An arginine on a loop of EutQ, an ethanolamine utilization protein from Gammaproteobacteria, is the landmark of this site: it meets both helices of the 78-residue minibinder examined here.

Target sequence: MIQPLAINVDQVRYTQRPLSGQARVKMGWSVPLEDEGPLLAGFARWDGDDSPYKILDYDEVLIVLEGHFGFQLESGERFEGGPHTTLRIPRDTAVKYFGTEAKVFFVITPPGE

Starting binder: GETAREELVRAAKQFNRASGAADRAQEKLFRLEDEAALGNVSEATLARWRRLVAELKAREQRARDELERASARLLRSQ

A model of the two together, with the target as the first chain:
């Protein structure tokens, strides 16, 4: 059963993501993966440009908390901003993320489809 | 044959699966480490899970590298 929780960013345990272009990425889940709920969420720290396109198999919404963060579409169009910018990426979108000393909170739905 | 775009989609799906598996195992390992600090999990169990997580992260890295190659081929084809 999914339980209420409150998790501060300082309580999140981060792990290094695979190296990707010039990107340095640490990510941690604040909403437990094992909950199998309709939403999964966590925080990422992002510095540098990702080189491969990812194609998301989920919908993603995130807010920039610090620094500058965004993503680029295959068209070359960029969506980005500084603190308090909301970003949305629909599933099946090919993107390359980029950031400069960025900290973000993200939510995905549905997880792992 | 497979187009450059189709190759990218296949590689991305493989990476998504590998990434999900590694993430779930890592989160399980965090819980096992917490339990071990309380004396509830043996060192042998921790060692097995650390090896599993390391293997899954290696698979994730290979899947990411394949995705990078597919992305580069697509960009060169445009």
């Amino acid at each position: 059963m999914i339980q209420p929780l409150a998790i501060n960013v300082d309580q999140v345990r981060y792990t290094q993501r695979p190296l990707s272009g010039q990107a340095r990425v640490k990510m941690g889940w604040s909403v437990p993966l094992e909950d199998e709920g309709p939403l999964l969420a966590g925080f990422a720290r992002w510095d540098g440009d990702d080189s491969p396109y990812k194609i998301l198999d989920y919908d993603e919404v995130l807010i920039v908390l610090e620094g500058h963060f965004g993503f680029q579409l295959e068209s070359g169009e960029r969506f980005e901003g500084g603190p308090h910018t909301t970003l949305r990426i629909p599933r099946d979108t090919a993107v390359k993320y980029f950031g400069t000393e960025a900290k973000v909170f993200f939510v995905i739905t549905p997880p792992g489809e | 044959g497979e187009t450059a775009r189709e190759e990218l989609v296949r590689a991305a799906k493989q990476f998504n699966r590998a990434s999900g598996a590694a993430d779930r195992a890592q989160e399980k390992l965090f819980r096992l480490e917490d339990e071990a600090a309380l004396g509830n999990v043996s060192e042998a169990t921790l060692a097995r899970w650390r090896r599993l997580v390391a293997e899954l992260k290696a698979r994730e890295q290979r899947a990411r590298d394949e995705l990078e190659r597919a992305s580069a081929r697509l960009l060169r084809s445009q």

All structures, and every gain, loss or unchanged result, are computed rather than measured. Each mutant is compared with the parent sequence, the best design up to that point.

## D23E

Problem: What does D23E do to the interaction with the target?

Solution: It is predicted to loosen it greatly. On binder helix 1, Asp23 forms a salt bridge with target Arg17 and rests against Trp29. Glutamate keeps the charge, yet no reliable pose emerges; its extra length may fit poorly.

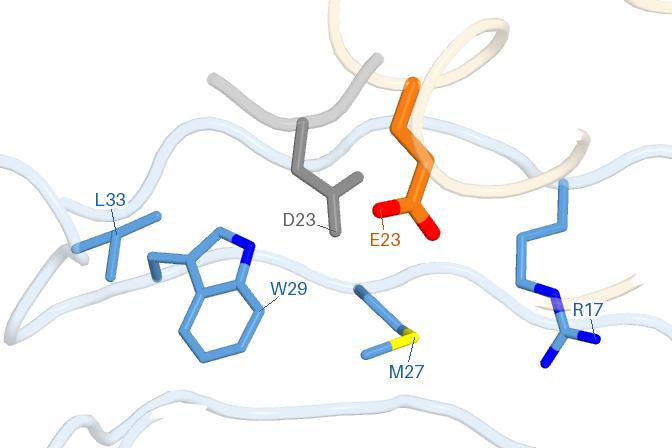
D23E, with the old side chain gray, the new one orange, and target Arg17, Trp29 and Leu33 blue. Each close-up shows one of several predicted models, with close polar atoms joined by dashes; the text counts only contacts that most of the models share.

## R31Y and D34V

Problem: Do R31Y and D34V leave binding intact?

Solution: No, predicted binding is severely impaired. Binder Arg31 and Asp34 pair with target Glu34 and Arg13, respectively. Neutral side chains cannot make these salt bridges, which may explain why the mutant finds no dependable placement.

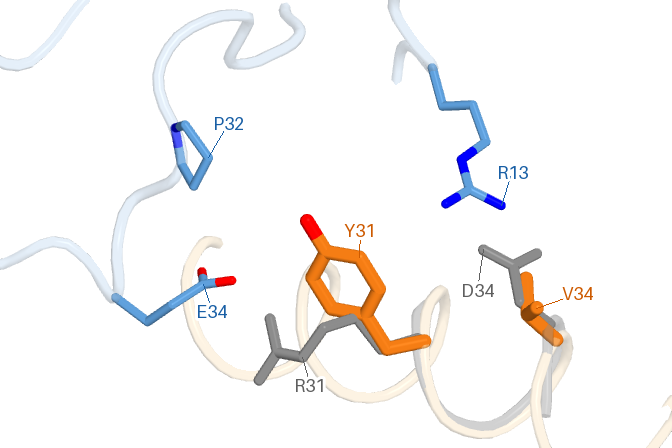
R31Y and D34V overlaid on the parent pose, near target Arg13 and Glu34.

## R24M and E68S

Problem: What's the likely effect of R24M with E68S?

Solution: Likely a large loss in binding. Binder Arg24 only grazes target Leu33, while Glu68, on helix 2, hydrogen-bonds to target Ser51 and touches Pro52. The mutant's pose is uncertain, and neither replacement can be blamed alone.

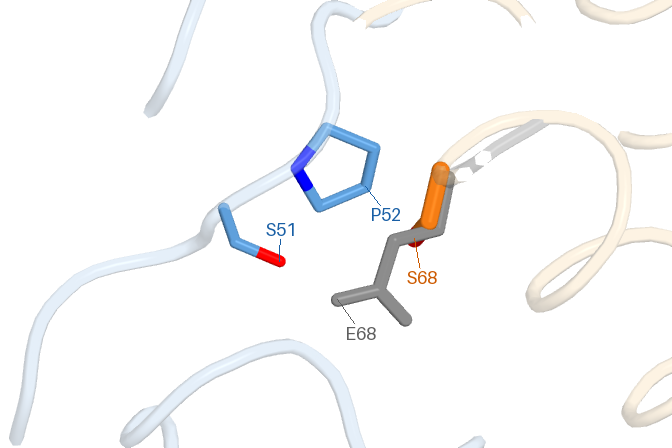
E68S overlaid on the parent pose, near target Ser51 and Pro52.

## D23L

Problem: What's the binding verdict on D23L?

Solution: Unfavorable: much weaker predicted binding, with no trustworthy pose. Leucine branches like aspartate but cannot pair with target Arg17, a contact this parent sequence may depend on.

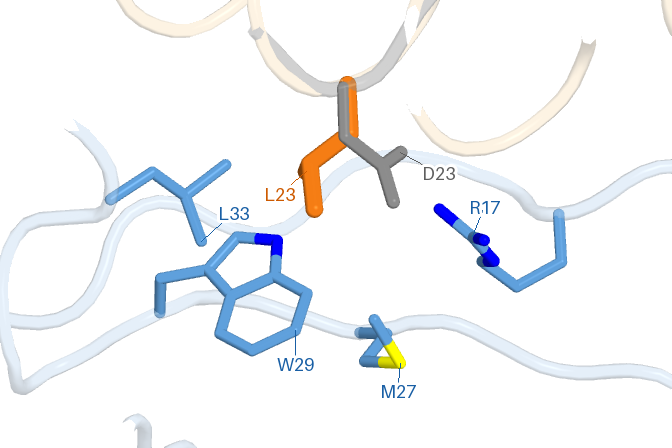
D23L overlaid on the parent pose, near target Arg17 and Trp29.

## R5Y and F30W

Problem: Is binding preserved with R5Y and F30W?

Solution: No, it is predicted to fall sharply, leaving the pose unresolved. Tyrosine gives up binder Arg5's salt bridge to target Glu74, and tryptophan adds bulk where binder Phe30 lies against target Arg13 and Thr15. Either could be responsible.

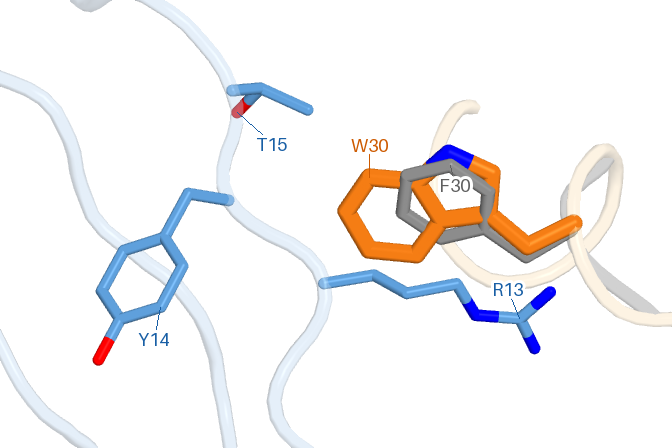
F30W overlaid on the parent pose, near target Arg13 and Thr15.

## D23I and L75I

Problem: Does the mutant with D23I and L75I bind less well than the parent sequence?

Solution: Yes, far less well as modelled, with no convincing placement. D23I removes the charge facing target Arg17, while L75I moves a branch nearer the backbone where binder Leu75 meets target Tyr53. Their effects cannot be separated here.

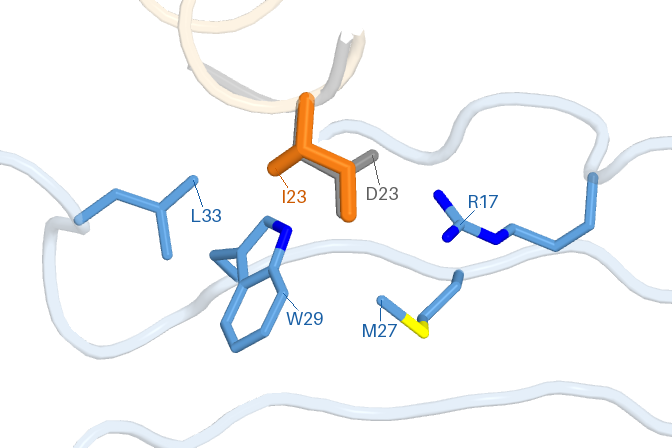
D23I overlaid on the parent pose, near target Arg17 and Trp29.

## R64Y

Problem: What does R64Y do to the interaction?

Solution: It is predicted to tighten it. On helix 2, Arg64 touches target Pro18 and Pro52 and hydrogen-bonds to Ser20. Tyrosine settles against target Leu19, Ser20 and Pro52, hydrogen-bonding to the backbone from Leu19 to Gly21. A rigid ring may suit these loops better than a flexible chain, although binder Glu68 loses its bond to target Ser51. R64Y is carried forward.

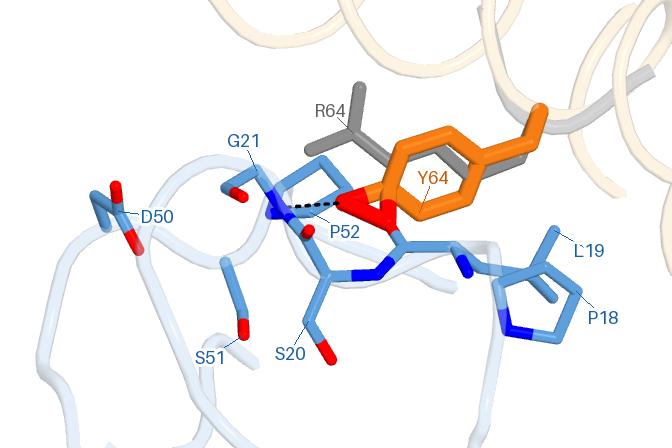
R64Y beside target Pro18, Leu19, Ser20, Gly21 and Pro52.

## A12I and L75I

Problem: Do A12I and L75I leave binding intact?

Solution: No, computed binding suffers badly, and no reliable pose remains. Isoleucine may crowd target Ile55, which the binder's small Ala12 touches, or fit target Tyr53 less well than binder Leu75 does.

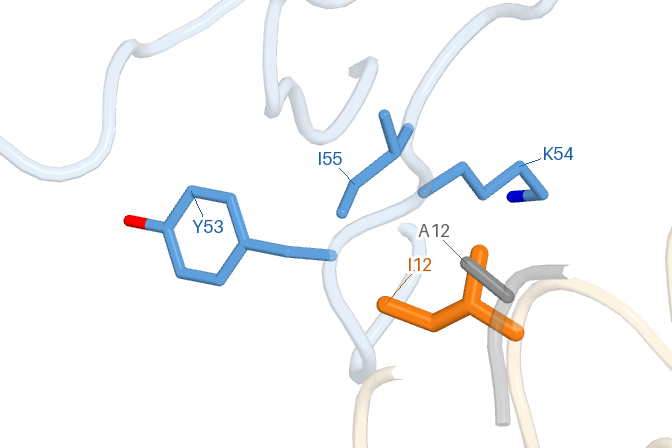
A12I beside target Tyr53, Lys54 and Ile55.

## L75E

Problem: What's the likely effect of L75E?

Solution: Likely a gain in binding. Near the end of helix 2, glutamate keeps leucine's contact with target Tyr53 and adds a salt bridge to Lys96. Gaining a charge pair without giving up that packing plausibly explains the improvement. L75E joins the parent sequence.

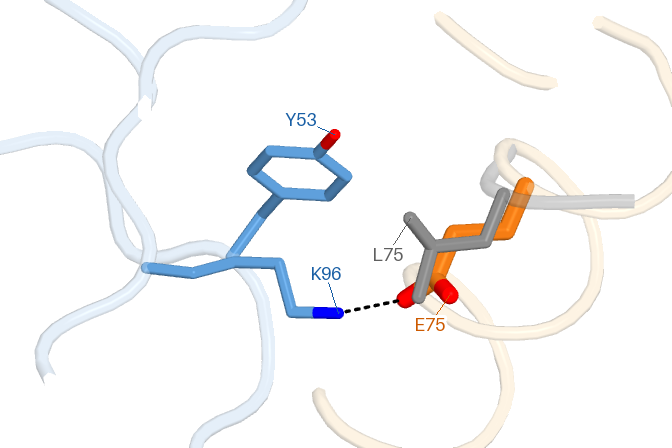
L75E beside target Tyr53 and Lys96.

## F30N and Q61R

Problem: What's the binding verdict on F30N with Q61R?

Solution: Unfavorable: far weaker predicted binding. Binder Asn30 still touches target Arg13, adding a backbone hydrogen bond, but loses phenylalanine's contact with Thr15. Binder Arg61 leans on target Leu19, whereas glutamine merely brushed Pro18. The binder shifts, pulling its Leu8 off target Ile55; either replacement could cause this.

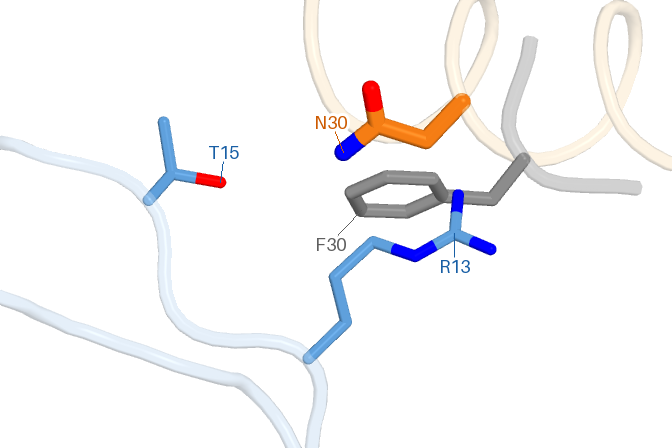
F30N beside target Arg13 and Thr15.

## R5E and Y64F

Problem: Is binding preserved with R5E and Y64F?

Solution: No, it is greatly reduced in the prediction, and the binder moves. Unlike arginine, binder Glu5 holds no steady contact, perhaps because target Glu74 now repels it. Binder Phe64 stays against target Leu19 and Pro52 but loses Pro18 and Ser20.

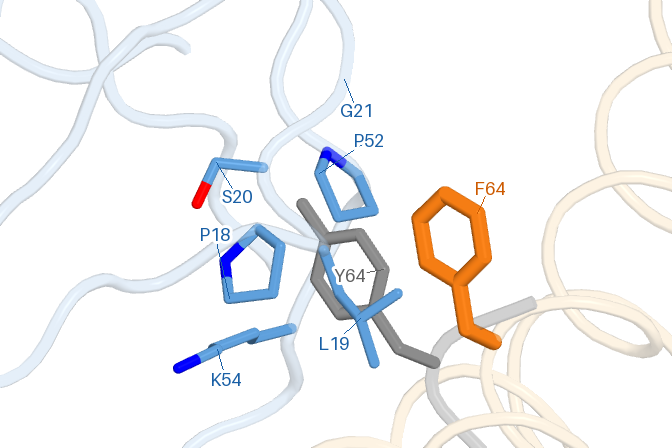
Y64F with target Pro18, Leu19, Ser20 and Pro52.

## R5K and Y64F

Problem: Does the mutant with R5K and Y64F bind less well than the parent sequence?

Solution: No, it is expected to bind about as well. Binder Lys5 keeps the salt bridge to target Glu74, and Phe64 retains tyrosine's packing. This suggests that the hydroxyl is dispensable and that charge reversal harmed the previous mutant. Neither replacement is kept.

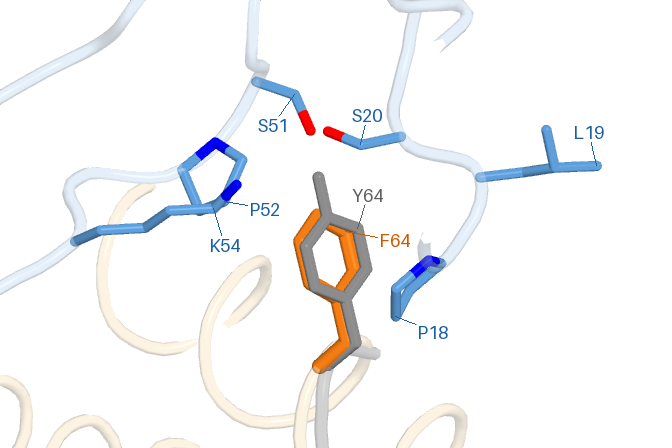
Y64F with target Pro18, Leu19, Ser20, Ser51 and Pro52.

## A12S and Q78M

Problem: What do A12S and Q78M do to the interaction?

Solution: They tighten the modelled interaction. Binder Ser12 keeps alanine's contact with target Ile55 and adds a hydrogen bond to its backbone. At the binder's tail, Met78 lies against target Tyr53 and Glu74, which glutamine scarcely reached. Binder Asn16 also gains a hydrogen bond to target Lys54. Either replacement may contribute, and both are carried forward.

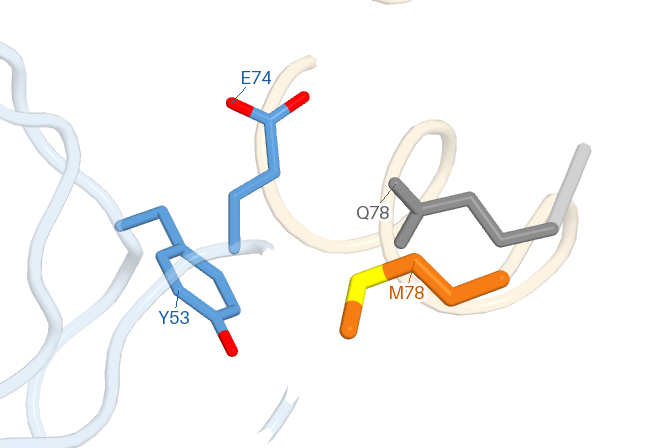
Q78M beside target Tyr53 and Glu74.

## D23I

Problem: Does D23I alone leave binding intact?

Solution: Yes, predicted binding is essentially untouched. Isoleucine loses the salt bridge but nestles against target Arg17 and Trp29, so the charge appears dispensable here. Earlier failures at this position came in a different parent sequence, and the contacts gained since may cushion the change. Asp23 stays.

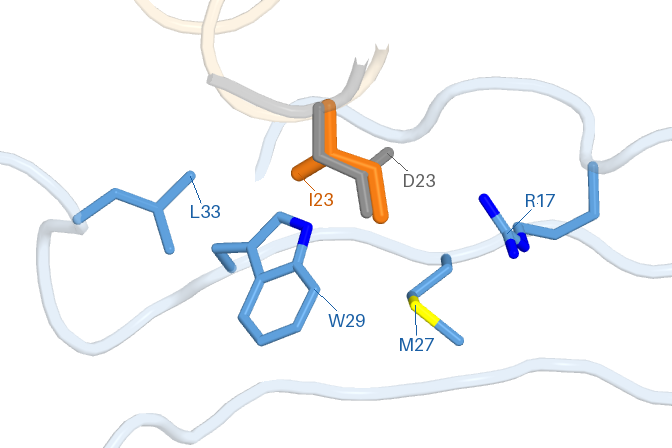
D23I beside target Arg17 and Trp29.

## L67V

Problem: What's the likely effect of L67V?

Solution: Likely no real change. On helix 2, the shorter valine still reaches target Pro52 and Lys54, which appears sufficient, although binder Glu68 slips off Pro52. Leu67 stays.

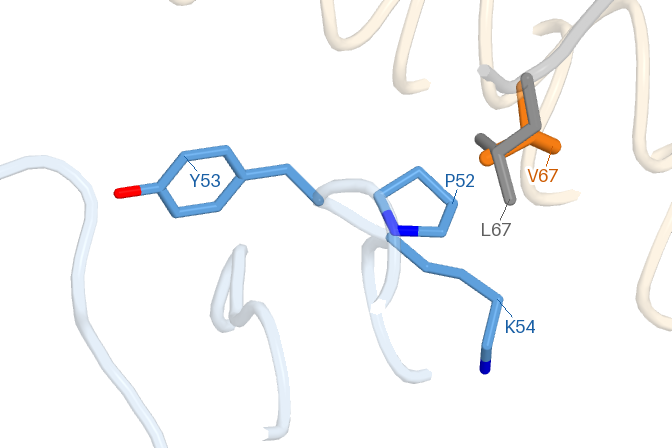
L67V beside target Pro52, Tyr53 and Lys54.

## R24L

Problem: What's the binding verdict on R24L?

Solution: Indifferent: no real change is predicted. Leucine remains against target Leu33 and trades arginine's hydrogen bond to the target's Glu113 backbone for contact with Glu34, apparently an even exchange. Binder Arg24 stays.

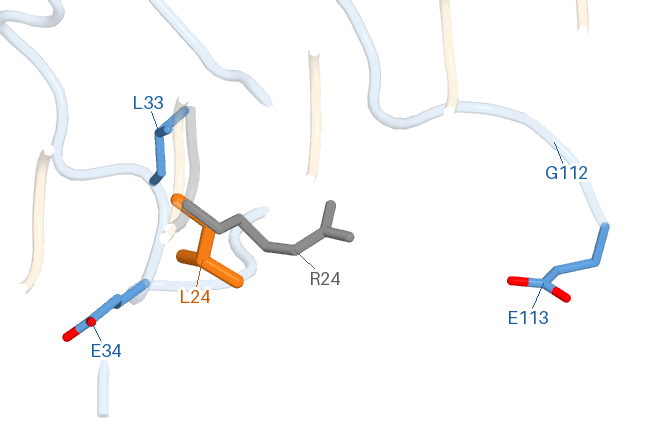
R24L beside target Leu33, Glu34 and Glu113.

## What EutQ wants from a binder

The best design combines A12S, R64Y, L75E and Q78M and is predicted to bind far better than the start: GETAREELVRASKQFNRASGAADRAQEKLFRLEDEAALGNVSEATLARWRRLVAELKAREQRAYDELERASARLERSM

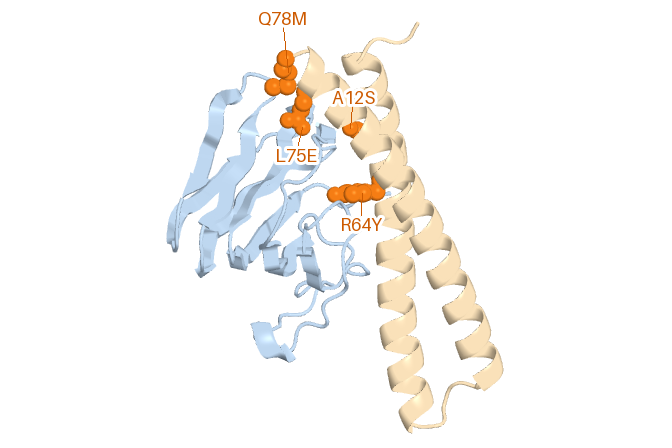
The final complex, with the target pale blue, the binder pale orange, and side chains that differ from the start as orange spheres.

On helix 1, the predictions favor a positive charge at position 5 for target Glu74, a small residue such as serine at 12 for Ile55, and phenylalanine at 30 for Arg13 and Thr15. They also favor keeping binder Arg31 and Asp34 opposite complementary charges. Aspartate is the safest choice at 23, facing target Arg17, though the best design tolerates isoleucine.

On helix 2 and the tail, they favor an aromatic ring at 64 against target Leu19, Ser20 and Pro52, glutamate at 75 for Lys96, and possibly methionine at 78 against Tyr53. Binder positions 24 and 67 allow some latitude.

The predictions discourage a negative charge at 5 and, at least in the starting design, glutamate or leucine at 23. Isoleucine at 12 or 75 and replacements at 30, 31, 34 or 68 also look risky, though these were tested only in pairs.